Interface mutations in a minibinder against an Empedobacter lipocalin-like protein

The target was a lipocalin-like domain-containing protein from Empedobacter, or possibly one domain of it. Its site spanned strands and neighboring loops and helices, mixing aromatic and aliphatic side chains with polar and charged ones.

Target sequence: MVLGSFVVTNAQTESETLNWLQENKPTLDHVNCQAYNLYGDYFEITDDYVKLYNDEKQYCKIYWKDVTKVTTEDNFFYLISNKKVDDKNVQLKMLITNTPARESFVNALRHMVDLKTTIAKSKLF

The starting design was a 66-residue minibinder that met the site with two helices: MSEAEMSRAFRAFVERKRKEYRRKLKREKKKAKSKKAREEVRRELFNQFWEEIERFYRELKQQQQQ

All structures and changes in binding were computed, not measured, with outcomes reflecting how a predictive model rated each variant's interface. Each mutant was made from, and compared with, the best design so far, called the working design.

R43L + W50N was predicted to destabilize the complex. On binder helix 2, Leu43 lay against target Asn37 as the arginine had. Asn50 hydrogen-bonded to target Asn32 but gave up the tryptophan's packing with His30, Phe76 and Lys93, and binder Arg42 lost its salt bridge to target Glu56. The cost could not be assigned to either mutation, and neither was kept.

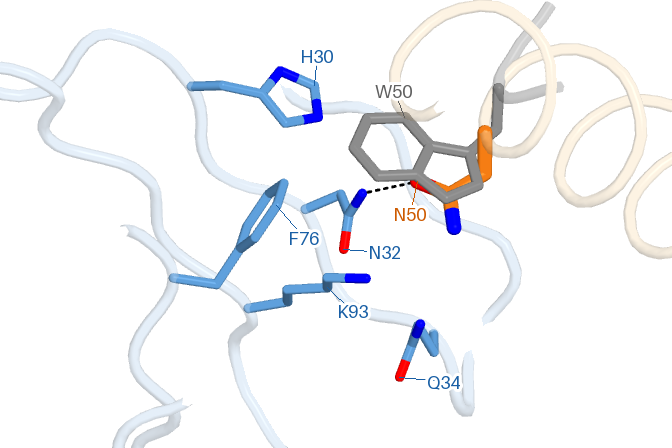
W50N beside target His30, Asn32, Phe76 and Lys93, with the old side chain gray, the new one orange and target residues blue. Each close-up shows one of several predicted models, with close polar atoms joined by dashes; the discussion ignores those that don't recur across predictions.

For S7H + Y57L, the prediction was a large destabilization. Binder Ser7, on helix 1, had hydrogen-bonded to target Asp29. Tyr57, on helix 2, had hydrogen-bonded to target Asp74 and Asn75 while resting on Phe76 and Leu95. The mutant could not be placed reliably; crowding at position 7 and loss of the ring at 57 were both possible causes.

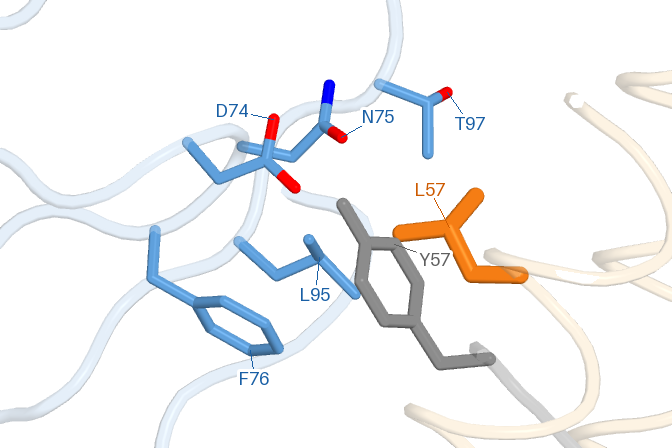
Y57L near target Asp74, Asn75, Phe76 and Leu95.

S7R + R43L was also predicted to destabilize the complex greatly. The mutations replaced the serine bonded to target Asp29 and the arginine lying against target Asn37, and no dependable binding arrangement emerged. Although arginine can pair with aspartate, it may have been too long for the serine's place.

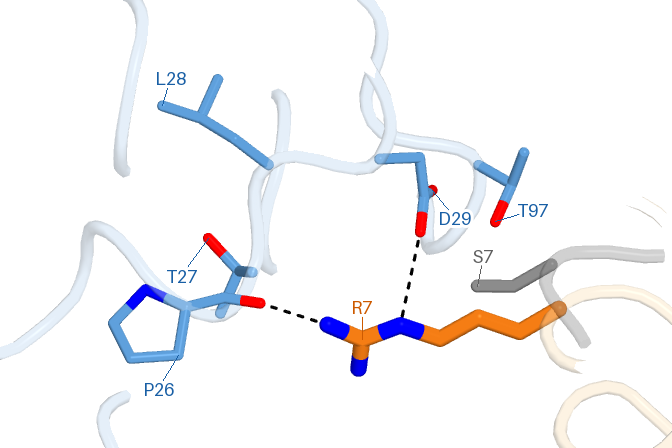
S7R with target Pro26, Thr27, Leu28 and Asp29.

E3W + F10M, both on helix 1, brought a large predicted destabilization. Binder Glu3 had hydrogen-bonded to the backbone and side chain of target Thr99, whereas tryptophan offered only packing, against Asn98, Thr99 and Pro100. Binder Phe10 had sat against target Asp29, His30 and Leu95, but methionine merely grazed Leu95 and Thr97. Losing either the polar anchor or the flat ring could have been responsible.

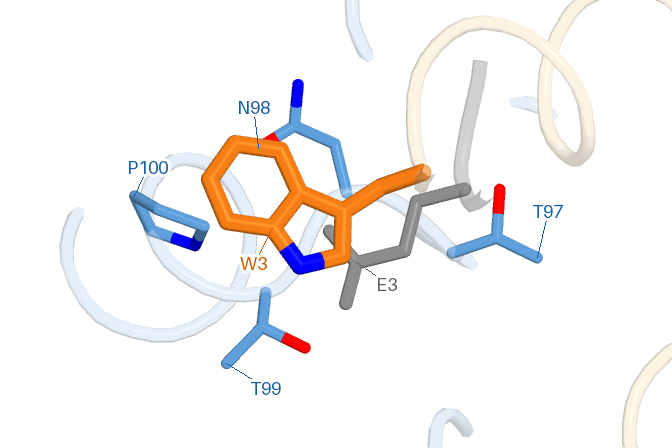
E3W alongside target Thr97, Asn98, Thr99 and Pro100.

The R42K + R43A mutant was predicted to form a less stable complex. On helix 2, Lys42 kept the hydrogen bond to target Gln58 and leaned on Asn37, but lacked the arginine's salt bridge to Glu56 and its packing with Gln58. Ala43 scarcely reached target Asn37. Trimming adjacent side chains together may have loosened this part of the interface.

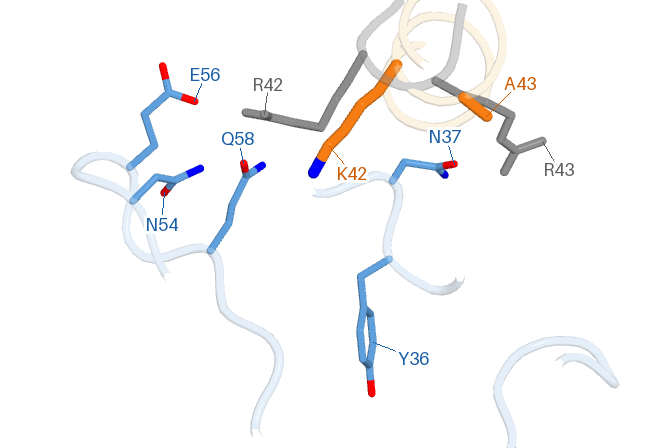
R42K and R43A with target Asn37, Glu56 and Gln58.

E3N + Y57T was predicted to destabilize the complex severely. Shorter side chains replaced both the glutamate bonded to target Thr99 and the ring lying on target Phe76 and Leu95. The mutant's position was too uncertain for new contacts to be read, but the pair may have weakened the hold of both helices at once.

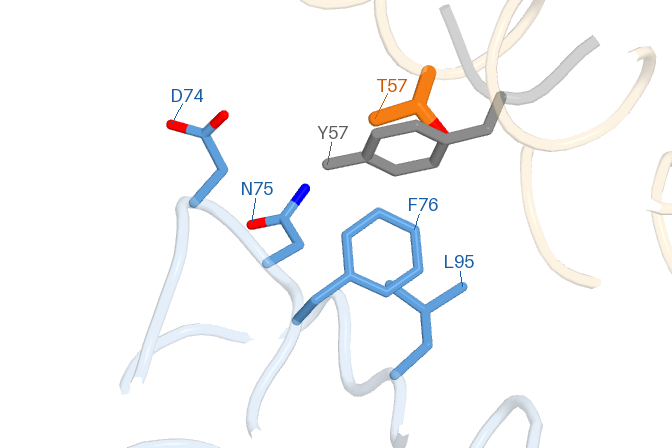
Y57T beside target Asp74, Asn75, Phe76 and Leu95.

K29T + Y57W left predicted stability about unchanged. Lys29, on helix 1, had only brushed target Glu56, and threonine made no lasting contact. Trp57 lost the tyrosine's hydrogen bonds but covered target Asn75, Phe76, Leu95 and Thr97, while binder Lys61 gained a hydrogen bond to target Asn75. Another aromatic ring thus appeared acceptable at 57, though the starting sequence remained the working design.

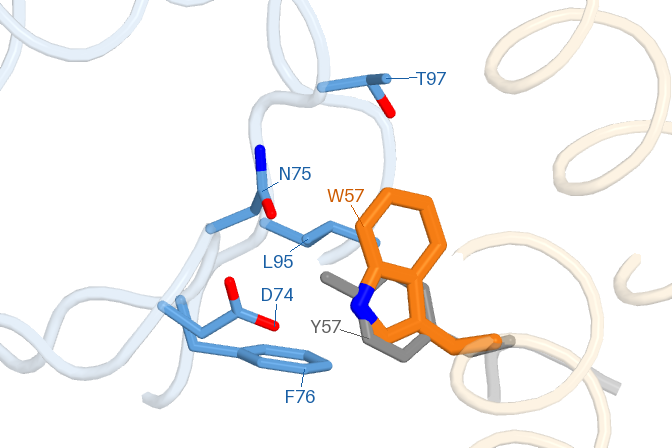
Y57W with target Asn75, Phe76, Leu95 and Thr97.

S7K + R11K led to a large predicted destabilization. Arg11, on helix 1, had formed a salt bridge with target Asp29 and hydrogen-bonded to the backbone of Pro26, Thr27 and Leu28. Lys11 held none of these, although Lys7 now paired with target Asp29. Binder Glu3 and Tyr57 also lost hydrogen bonds to the side chains of target Thr99 and Asp74, respectively. Positive charge alone seemed a poor substitute for arginine's branched array of donors.

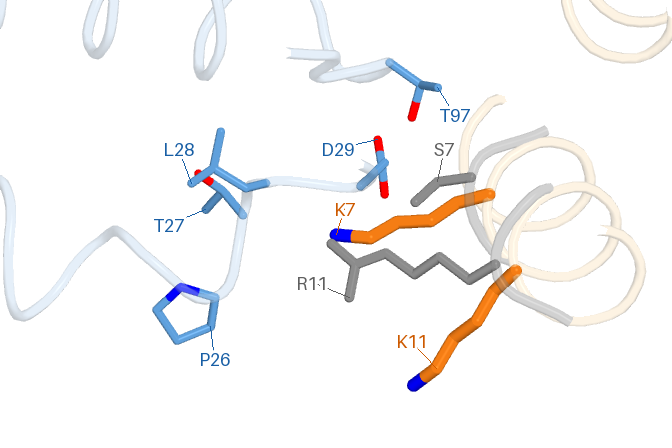
R11K and S7K near target Pro26, Thr27, Leu28 and Asp29.

R18Y + R58Y was predicted to stabilize the complex. On helix 1, Tyr18 preserved the packing with target Tyr39 and exchanged a salt bridge to Asp41 for packing and a hydrogen bond. On helix 2, Tyr58 lightly touched target Asp74 and Phe76, where arginine had made no consistent contact, and binder Arg42 settled against target Asn37. Either ring may have improved the fit, and both entered the working design.

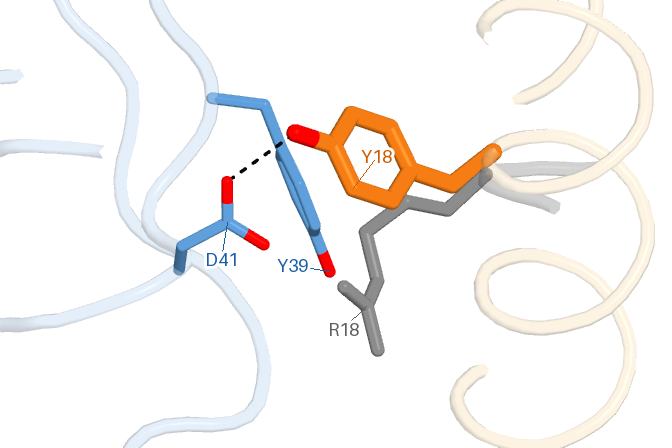
R18Y with target Tyr39 and Asp41.

With Y57K + Y58R, the complex was predicted to be strongly destabilized. The pair removed the ring lying on target Asn75, Phe76 and Leu95 and restored the original arginine next to it. No trustworthy placement resulted. Because the starting design had accommodated Arg58, a flexible, charged lysine facing this largely nonpolar patch was the likelier cause.

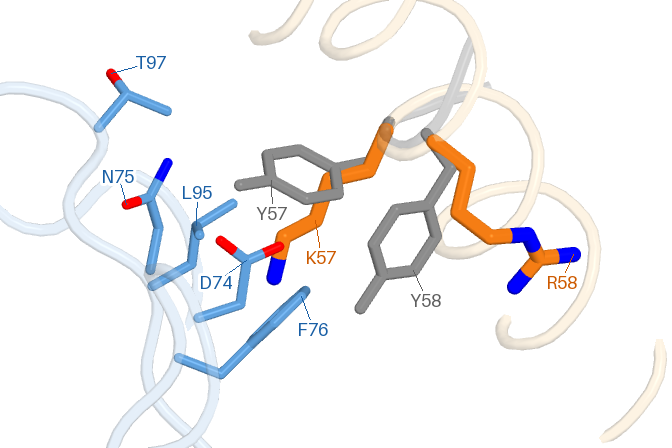
Y57K and Y58R laid onto the earlier design's pose, with target Asp74, Asn75, Phe76 and Leu95.

V14A + R42K was predicted to be roughly neutral and was not kept. On helix 1, Ala14 retained little of the valine's contact with target Tyr39. Lys42 again bonded to target Gln58 without pairing with Glu56, while binder Tyr58 gained packing against target Phe76. Neither the valine's bulk nor that salt bridge appeared essential here.

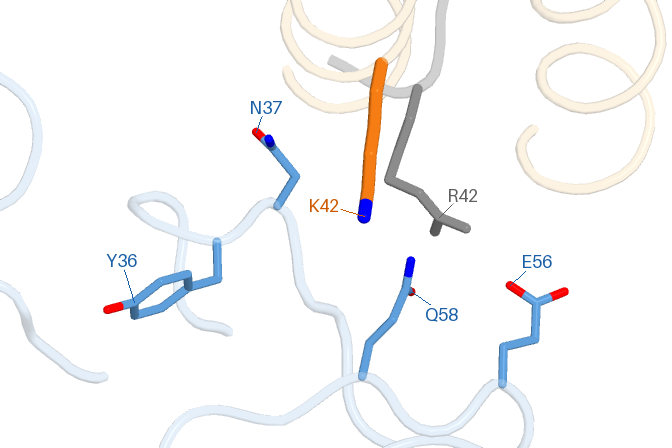
R42K among target Tyr36, Asn37, Glu56 and Gln58.

R11V + R43T was predicted to destabilize the complex sharply. Val11 still touched target Asp29 but could supply neither the salt bridge nor the bonds to the Pro26 and Leu28 backbone. Thr43 hydrogen-bonded to target Asn37. Elsewhere, binder Arg22 lost its salt bridge to target Asp41, and Trp50 its packing with target Phe76. The result again suggested a need for Arg11, without isolating it.

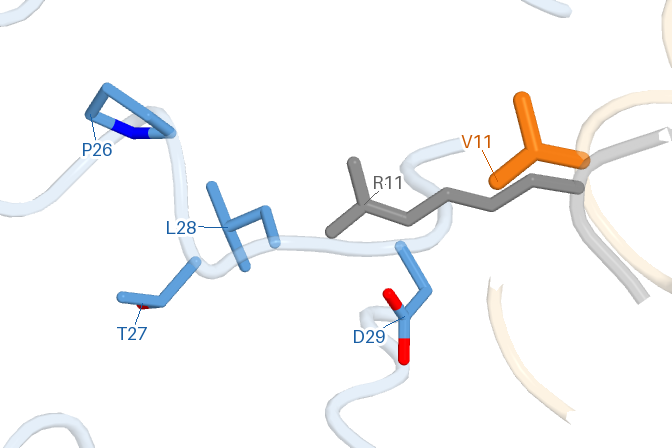
R11V beside target Pro26, Thr27, Leu28 and Asp29.

For V14E + R22N, both on helix 1, predicted stability fell steeply. Val14 had rested on target Tyr39, and Arg22 had paired with target Asp41 and Glu56. The mutant had no reliable modelled position. Adding a carboxylate while removing a positive charge plausibly clashed with this acidic surface.

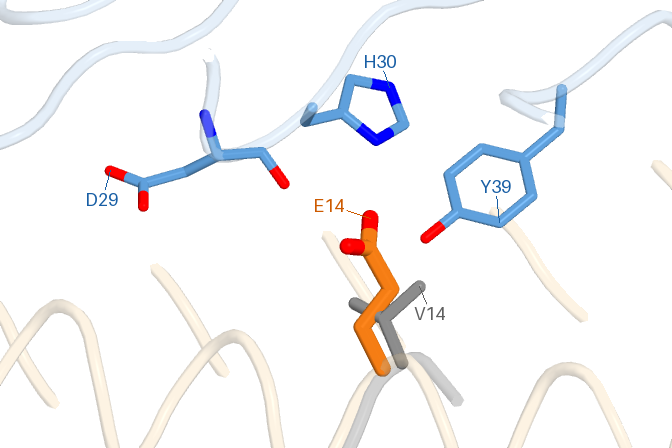
V14E near target Asp29, His30 and Tyr39.

E54A + Y57F made little difference to predicted stability, leaving the working design as it was. Ala54, on helix 2, gave up a salt bridge to target Lys93. Phe57 kept the packing with target Asn75, Phe76 and Leu95 but lost the hydrogen bond to Asn75, which binder Lys61 now supplied. The ring at 57 seemed to matter more than its hydroxyl.

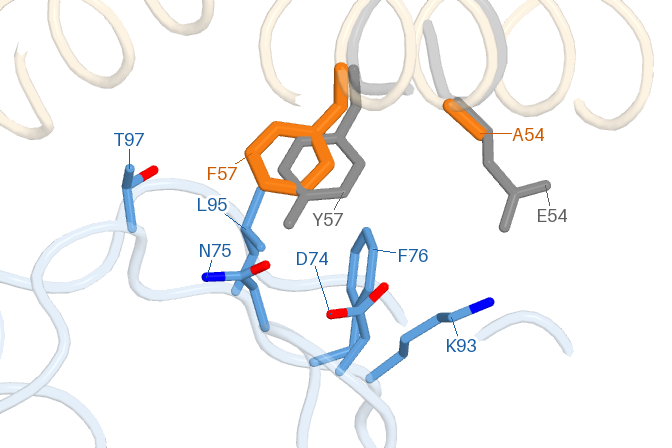
Y57F and E54A with target Asn75, Phe76, Lys93 and Leu95.

R43A + W50T was predicted to stabilize the complex and became the working design. Ala43 hardly met target Asn37, and Thr50 traded the tryptophan's broad packing for a hydrogen bond to target Gln34. Binder Asn47 also gained a bond to Gln34, and Arg42 one to the target Asn37 backbone, although salt bridges from Arg22 to target Asp41 and Arg42 to target Glu56 disappeared. The smaller side chains may have let helix 2 settle into a better hydrogen-bonding position, but neither was tested alone.

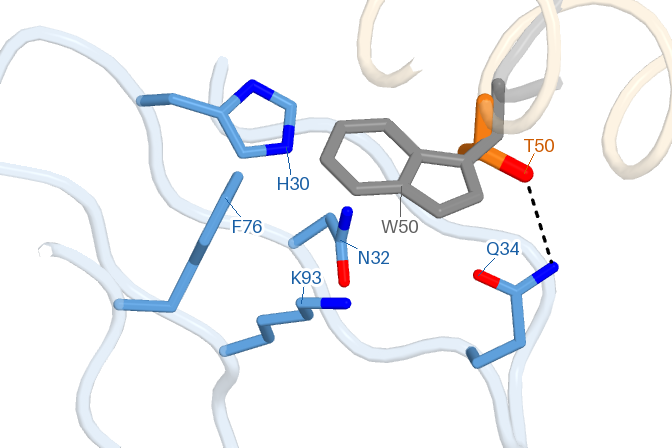
W50T with target His30, Gln34, Phe76 and Lys93.

With S7L + Y18F, the complex was predicted to be destabilized, and neither mutation was kept. Leu7 rested against target Asp29 without the serine's hydrogen bond, and Phe18 stayed on target Tyr39 but no longer touched or bonded to Asp41. Binder Glu3 also lost its hydrogen bonds to target Thr99, and binder Phe10 its packing with target Asp29. Each mutation removed a hydroxyl facing an aspartate, so either may have loosened helix 1.

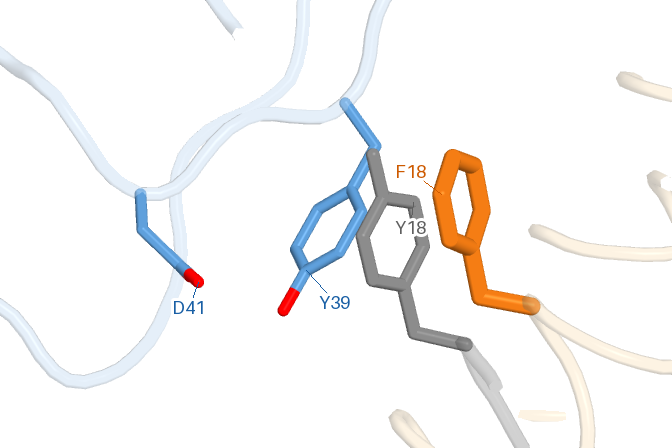
Y18F beside target Tyr39 and Asp41.

The best design overall carried R18Y + R43A + W50T + R58Y and was predicted to form a far more stable complex than the start, with a confidently modelled interface: MSEAEMSRAFRAFVERKYKEYRRKLKREKKKAKSKKAREEVRAELFNQFTEEIERFYYELKQQQQQ

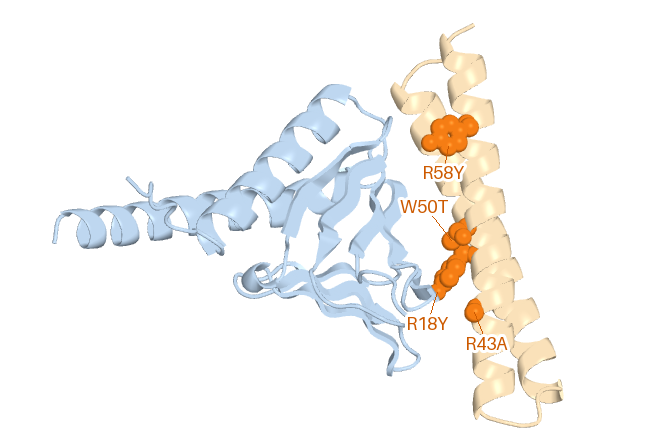
The final complex, with the target pale blue, the binder pale orange and side chains that differ from the start as orange spheres.

On binder helix 1, the predictions favored Arg11 against target Asp29 and the adjacent backbone, a small hydrogen-bonding Ser7 beside it, Glu3 at target Thr99, and Phe10 over target His30 and Leu95. Tyr18 suited target Tyr39 and Asp41, and position 14 accepted valine or alanine. Since all mutations came in pairs, these preferences remained inferences.

On helix 2, the predictions favored an aromatic residue at 57 over target Phe76 and Leu95, with binder Tyr58 alongside, and Ala43 together with Thr50, which joined Asn47 in bonding to target Gln34. Binder Phe46 and Phe49 lay against target Tyr39 but were never varied, while the salt bridges from positions 42 and 54 appeared dispensable. The changes to avoid, by prediction, were larger residues at 7, replacement of Arg11, non-aromatic residues at 57, and a more negative helix 1 facing the target's acidic residues.